A leucine at the end of a helix is the landmark of this site on the protein translation factor SUI1 homolog from Thermococcus onnurineus. The CDR1 and CDR3 loops of a nanobody converge on it, with lysines on a neighboring helix and an acidic loop nearby. All structures and outcomes here are computed rather than measured, so read each effect on binding as a prediction.

Target sequence: MPRIVNPLDEMLFKEVLKEQQRIRVYIEKARYGKLKTIIEGIDEKEFDLEDIAKKLKAKLACGGTVKKGRIELQGDHREKVKKLLADLGFSEDLIEIE

Starting nanobody: QVQLVETGGGLVQPGGSLRLSCTASGFLFEFLTMHWVRQAPGKGLEWLSSINDENDKKSYADSVKGRFTISRDNAKNTLYLQMNSLQPDDTAVYFCARTPLGGRSGKFDYWGQGTQVTVSS

Backbone model:
Amino acid sequence: MPRIVNPLDEMLFKEVLKEQQRIRVYIEKARYGKLKTIIEGIDEKEFDLEDIAKKLKAKLACGGTVKKGRIELQGDHREKVKKLLADLGFSEDLIEIE
Amino acid sequence: QVQLVETGGGLVQPGGSLRLSCTASGFLFEFLTMHWVRQAPGKGLEWLSSINDENDKKSYADSVKGRFTISRDNAKNTLYLQMNSLQPDDTAVYFCARTPLGGRSGKFDYWGQGTQVTVSS
Repeated sequence: MPRIVNPLDEMLFKEVLKEQQRIRVYIEKARYGKLKTIIEGIDEKEFDLEDIAKKLKAKLACGGTVKKGRIELQGDHREKVKKLLADLGFSEDLIEIE
Repeated sequence: QVQLVETGGGLVQPGGSLRLSCTASGFLFEFLTMHWVRQAPGKGLEWLSSINDENDKKSYADSVKGRFTISRDNAKNTLYLQMNSLQPDDTAVYFCARTPLGGRSGKFDYWGQGTQVTVSS
């Protein structure tokens, strides 16, 4: 059952979201000089990483997978990933491109 | 800037119907699970219904099953709630709300100003 929140608690609810872990977005080298974008730090207990990866792959028209608690996307998508995650409800000031 | 604006409330007789709309802007509406909740006078929030991004998974609270239907039009960034067989205890302010992508616990991070529904006996 979804959590029920009193409208007067809107400021408290937003503060809970601001306390989320930092999300790191960085590059790893793949075979044959190709690059992959790694998204690390999204809490699997609170978020379905497979659903997030599915939507990112669709929006970026790229391949990718979820592996060892990280989302891996083919290619260098760091700036686009930061913008997309922000547009999909993650706090932008917690997203660090490395 | 995230905005959710509810419209379509009003005064209706018992047994009547209303259709609520929620227009979204400032985020990728088509990718997020959306919800309807309400707050009756002097009471806390009550979750009513949720709909996923692909319009193929819908859920309802027992109190509204069979009477209310959630839907969405992603091309218009609009969420709907069709309310039939309204009774006086459906009187409340109705809000739409969103959940961040992939959120598991149904956390709502934004909701609108609400629209008043009054069912007058």

Numbering runs sequentially along each chain and follows no antibody scheme. The landmark is target L88, the lysines include K55 and K59, and the acidic loop spans E44 to D48. Each candidate makes one swap in the baseline, the best design so far.

## Candidate 1: L32→K

Binder L32, in CDR1, rests against target L88. Introducing L32→K sharply decreases predicted affinity. The variant has no reliable modeled placement, probably because a charged lysine is a poor partner for a nonpolar leucine. The starting design remains the baseline.

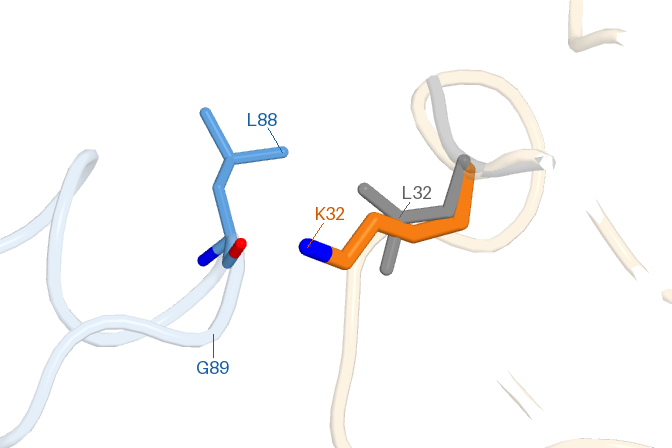
L32→K is laid onto the earlier pose near target L88 and G89, with the old side chain gray, the new one orange and target residues blue. The close-ups each come from a single predicted structure, whose polar contacts are dashed; the discussion ignores those that don't recur across predictions.

## Candidate 2: F108→M

Binder F108, in CDR3, leans on target F13. Given F108→M, predicted binding rises. The methionine meets target P7, and the binder shifts so that its framework residue W111 trades target F13 for M11. A flexible nonpolar chain may fit this part of the target more easily than a rigid ring. The swap is carried forward.

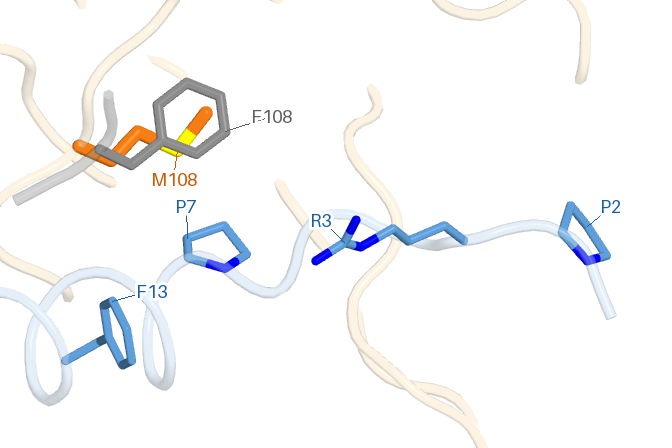
F108→M is shown with target P2, R3, P7 and F13.

## Candidate 3: D109→F

In the new baseline, CDR3 residue D109 only grazes target M11 and G89. The prediction for D109→F is a probable wash. The ring just brushes target F13. As the pose moves, binder P100 gains target F90 and binder M108 gains target L17 and Q20, while binder W111 loses target M11. These changes may offset one another, and the baseline keeps D109.

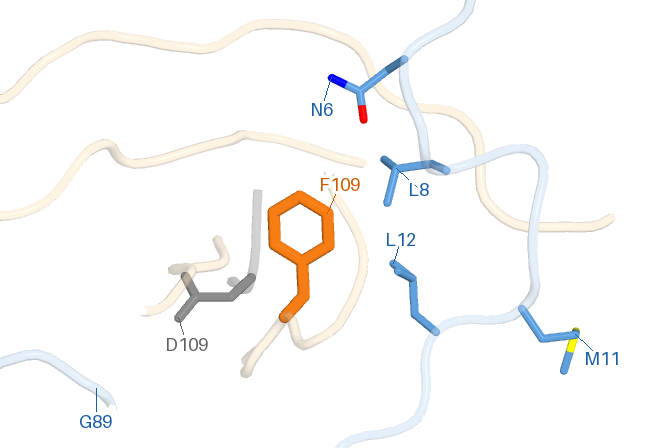
D109→F is shown with target L8, M11, L12 and G89.

## Candidate 4: P100→A

Binder P100, in CDR3, sits against target F47 and G89. In the model, P100→A seems to hurt binding badly, and no dependable complex emerges. Proline both restricts the backbone and offers a compact nonpolar surface, so alanine may cost the loop shape as well as contact. P100 stays.

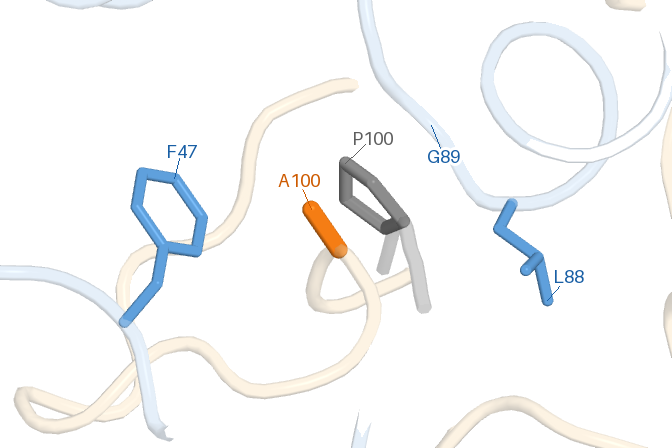
P100→A is shown with target F47, L88 and G89.

## Candidate 5: R104→N

CDR3 residue R104 lies along target E46, F47 and D48. Its side chain hydrogen-bonds to the backbone of target E44 and F47, and its own backbone pairs with that of E46. What R104→N does to predicted binding is weaken it greatly. The variant's position is uncertain, but asparagine is probably too short to make the same bonds, and it brings no positive charge to the acidic loop. The baseline stands.

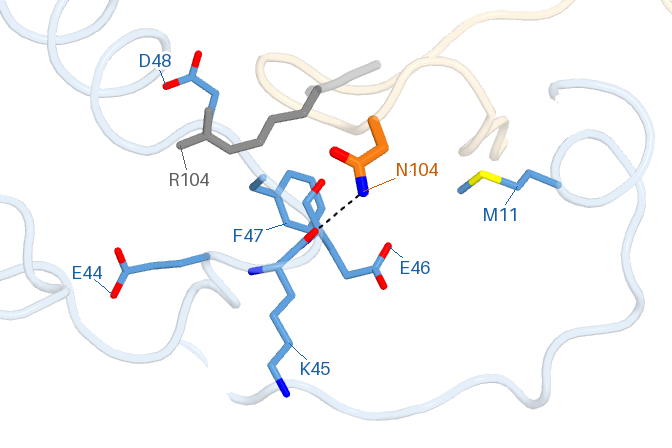
R104→N is shown with the target loop from E44 to D48.

## Candidate 6: E54→N

Binder E54, in CDR2, forms a salt bridge with target K54 in the starting design but has no lasting contact in the baseline. Against the target, E54→N makes for an essentially unchanged binder in the prediction. Asparagine finds no stable partner either, which may explain the tie, although the pose shifts and binder W111 reaches target L12. The swap is not kept.

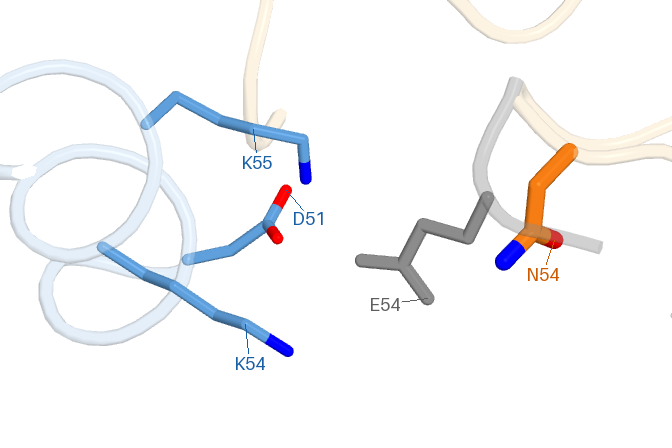
E54→N is shown with target D51, K54 and K55.

## Candidate 7: G102→A

Binder G102, in CDR3, shares a backbone hydrogen bond with target D48. Introducing G102→A greatly decreases computed affinity and leaves the binding mode unresolved. Where two backbones approach this closely, even a methyl group may not fit, or the loop may need angles that only glycine adopts easily. G102 is retained.

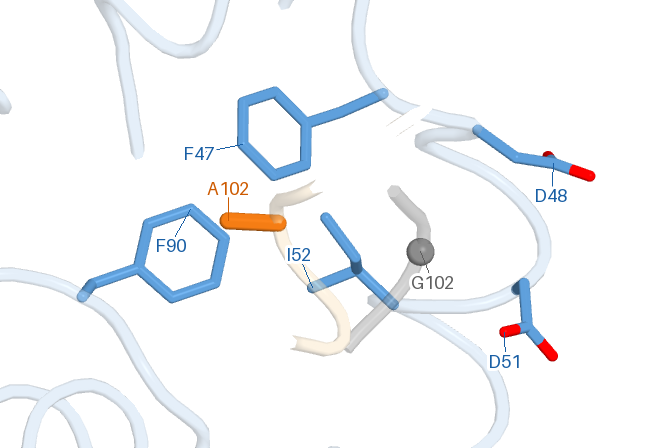
G102→A is laid onto the earlier pose near target F47, D48, D51 and I52.

## Candidate 8: P100→F

This swap returns to the CDR3 proline that contacts target F47 and G89. Given P100→F, predicted binding drops steeply, with no trustworthy arrangement of the two proteins. Since a small side chain and a large one both fail here, proline's shape and backbone constraint likely matter more than nonpolar area. The baseline is unchanged.

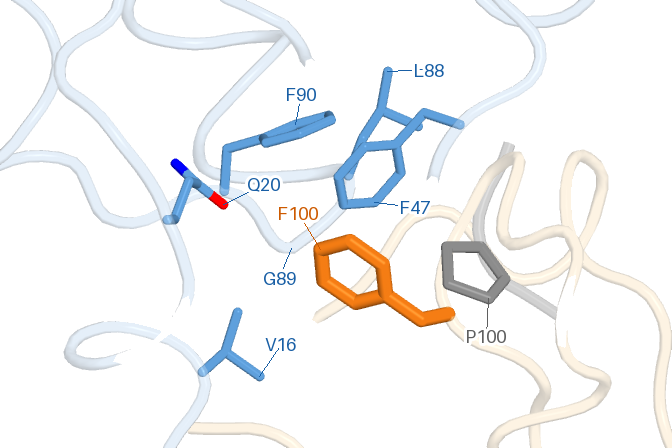
P100→F is shown with target F47, L88, G89 and F90.

## Candidate 9: F31→Y

Binder F31, in CDR1, nestles against target K55, K59 and L88. F31→Y is computed to be a probable wash. Tyrosine touches the same residues, which suggests that the ring does the work against the leucine and the lysines' hydrocarbon stems, while the hydroxyl adds little. The baseline keeps F31.

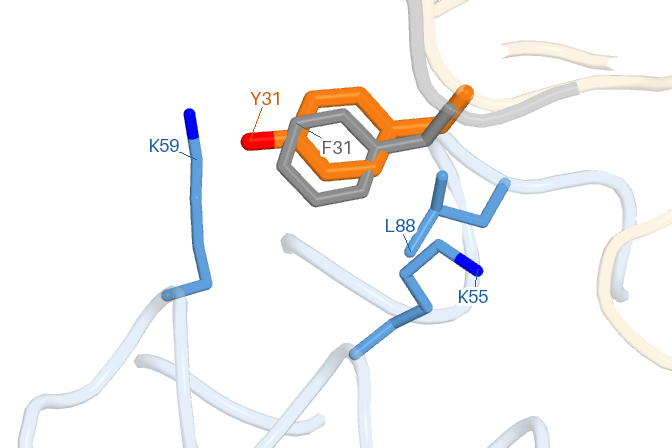
F31→Y is shown with target K55, K59 and L88.

## Candidate 10: R98→K

Binder R98, at the base of CDR3, makes only glancing contact with target G89. R98→K seems to hurt predicted binding severely, and the model cannot place the variant with confidence. The contacts do not explain this. Since the charge is preserved, arginine's particular shape may support the binder's own loop. R98 stays.

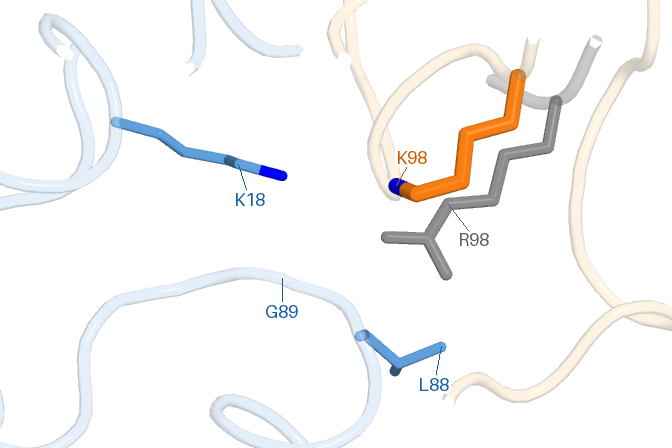
R98→K is shown with target K18, L88 and G89.

## Candidate 11: L28→K

CDR1 residue L28 presses against target D87 and L88 and forms a backbone hydrogen bond with D87. The expected effect of L28→K is to weaken binding greatly, and no convincing complex results. Although target D87 is acidic, a lysine here would probably have to shed water beside L88 and approach the like charge of target K59. L28 remains.

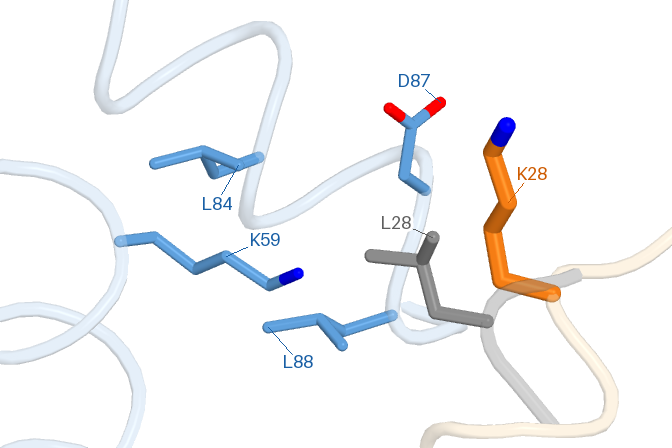
L28→K is shown with target K59, L84, D87 and L88.

## Candidate 12: E54→Y

Binder E54 in CDR2 still has no steady partner on the target. E54→Y makes for a far worse predicted binder, with no well-defined pose. Lost contacts cannot account for this, and the tolerance of asparagine argues against lost charge. The bulky ring may instead disturb CDR2 or its approach to the target helix. The baseline keeps E54.

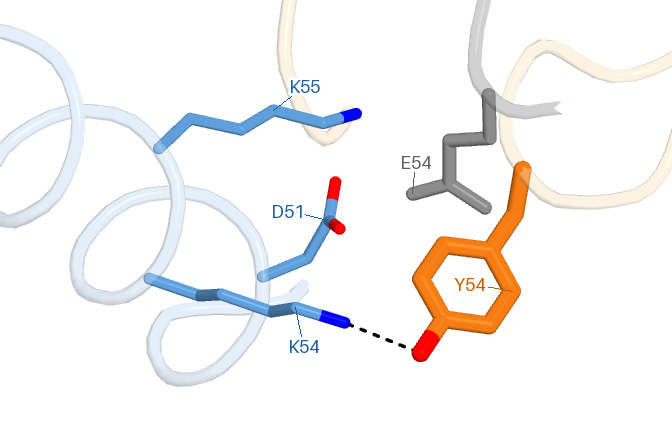
E54→Y is shown with target D51, K54 and K55.

## Candidate 13: G102→Y

Here an aromatic residue replaces the CDR3 glycine whose backbone bonds to target D48. Introducing G102→Y sharply decreases modeled affinity, and the variant finds no settled position. As with alanine, crowding or a strained backbone is the likely cause. The swap is dropped.

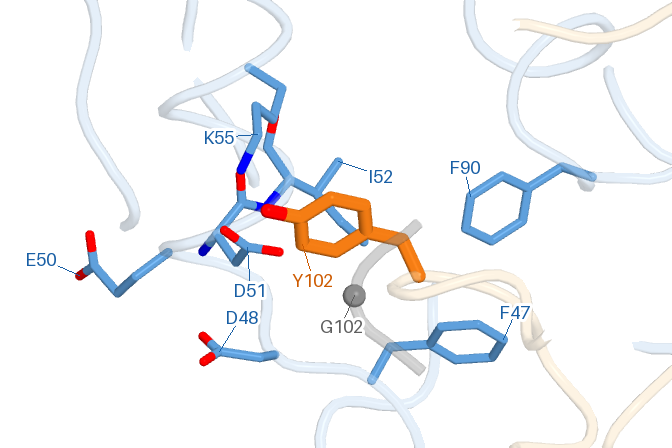
G102→Y is laid onto the earlier pose near target F47, D48, D51, I52 and K55.

## Candidate 14: G103→S

The next CDR3 residue, G103, only skims target E46 and F47. Given G103→S, predicted binding rises markedly. Serine settles against target F47, and in the shifted pose binder F27 meets target D87. Meanwhile, binder P100 leaves target F47 and binder W111 leaves target M11.

A small side chain may fill space that glycine leaves empty and reduce the loop's flexibility, though the wider rearrangement could also contribute. Adjacent glycines can evidently have quite different roles. G103→S joins F108→M in the baseline.

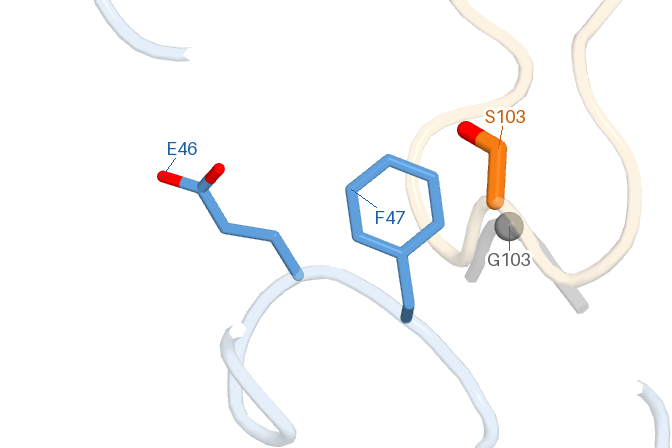
G103→S is shown with target E46 and F47.

## Candidate 15: L101→A

Binder L101, in CDR3, touches target I52, K55 and L88, and its backbone hydrogen-bonds to that of L88. The prediction for L101→A is a probable improvement. Alanine keeps both the bond and the contact with L88 but gives up I52 and K55. The pose adjusts: binder L28 moves from target L88 to K59, binder F31 gains a backbone hydrogen bond to target K55, and binder D53 comes near the like-charged target D51.

The smaller side chain may let CDR1 seat better, outweighing both the lost packing and the possible repulsion. The swap is carried forward.

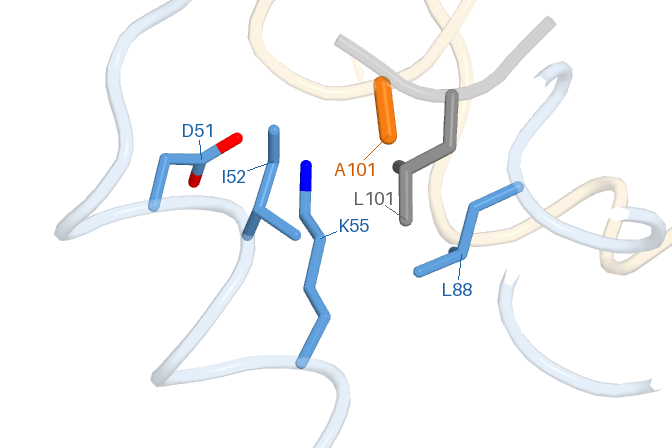
L101→A is shown with target D51, I52, K55 and L88.

## Candidate 16: L32→M

Binder L32 in CDR1 still rests on target L88. In the model, L32→M seems to hurt binding. Methionine keeps that contact, but the pose shifts and binder F27 loses target D87. Taken with the larger loss for lysine, this suggests that the position needs nonpolar character and also prefers leucine's branched shape. L32 stays.

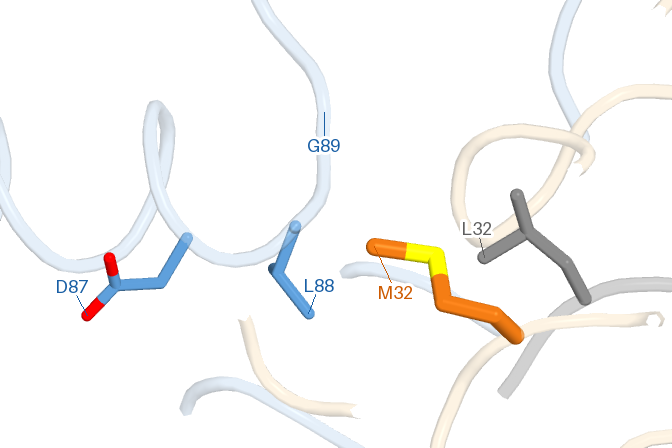
L32→M is shown with target D87, L88 and G89.

## Candidate 17: G102→Y

Now flanked in CDR3 by A101 and S103, binder G102 uses its backbone to hydrogen-bond with target D51 as well as D48. What G102→Y does to predicted binding in this setting is again to weaken it greatly. No reliable pose emerges, so the altered loop apparently still cannot accommodate a ring here. The baseline stands.

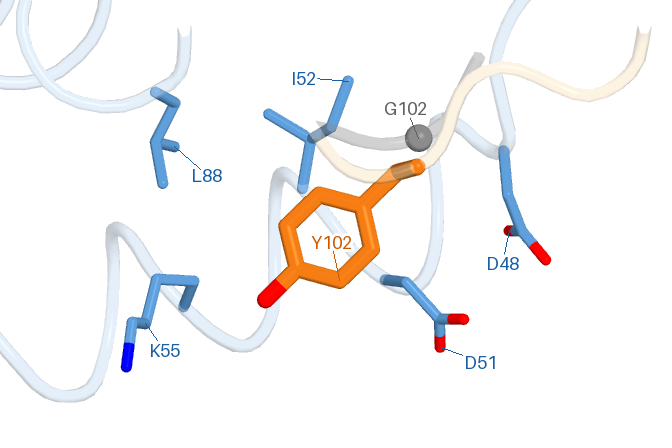
G102→Y is shown with target D48, D51, I52, K55 and L88.

## What the predictions favor

The best design overall is candidate 15, which carries L101→A/G103→S/F108→M. Its predicted binding is far better than that of the starting design, and its interface is modeled with confidence.

Final nanobody: QVQLVETGGGLVQPGGSLRLSCTASGFLFEFLTMHWVRQAPGKGLEWLSSINDENDKKSYADSVKGRFTISRDNAKNTLYLQMNSLQPDDTAVYFCARTPAGSRSGKMDYWGQGTQVTVSS

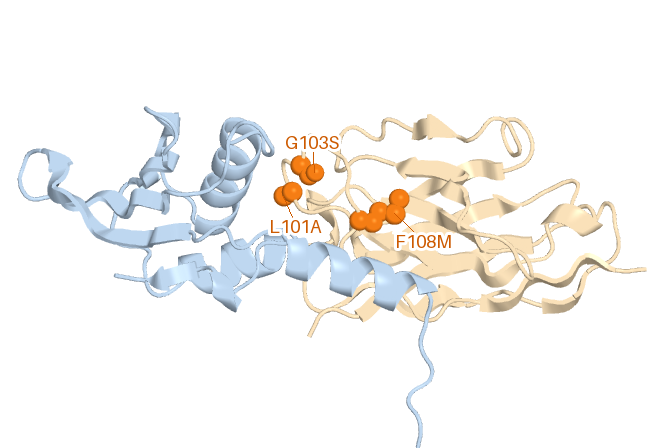
The whole final complex is shown with the target pale blue, the binder pale orange and the side chains that differ from the start as orange spheres.

Around target L88 and its neighbors K55, K59 and D87, the predictions favor a nonpolar CDR1 face: leucine at binder positions 28 and 32, and an aromatic ring at 31, either phenylalanine or tyrosine.

In CDR3 they favor a close backbone fit, with proline at 100, a small alanine at 101 bonded to target L88, glycine at 102 bonded to target D48 and D51, and serine at 103 against target F47. Binder R104 supplies a long, positive hydrogen-bond donor for the target's acidic loop. Arginine at binder position 98 and methionine at 108 are also preferred, although neither is a main contact in the final complex.

On the binder, the predictions argue against lysine at 28, 32 or 98, methionine at 32, tyrosine at 54, shortening R104, and replacing P100 or G102. Added bulk is no general route to better predicted binding here: the target appears to reward side chains sized to let the two backbones meet.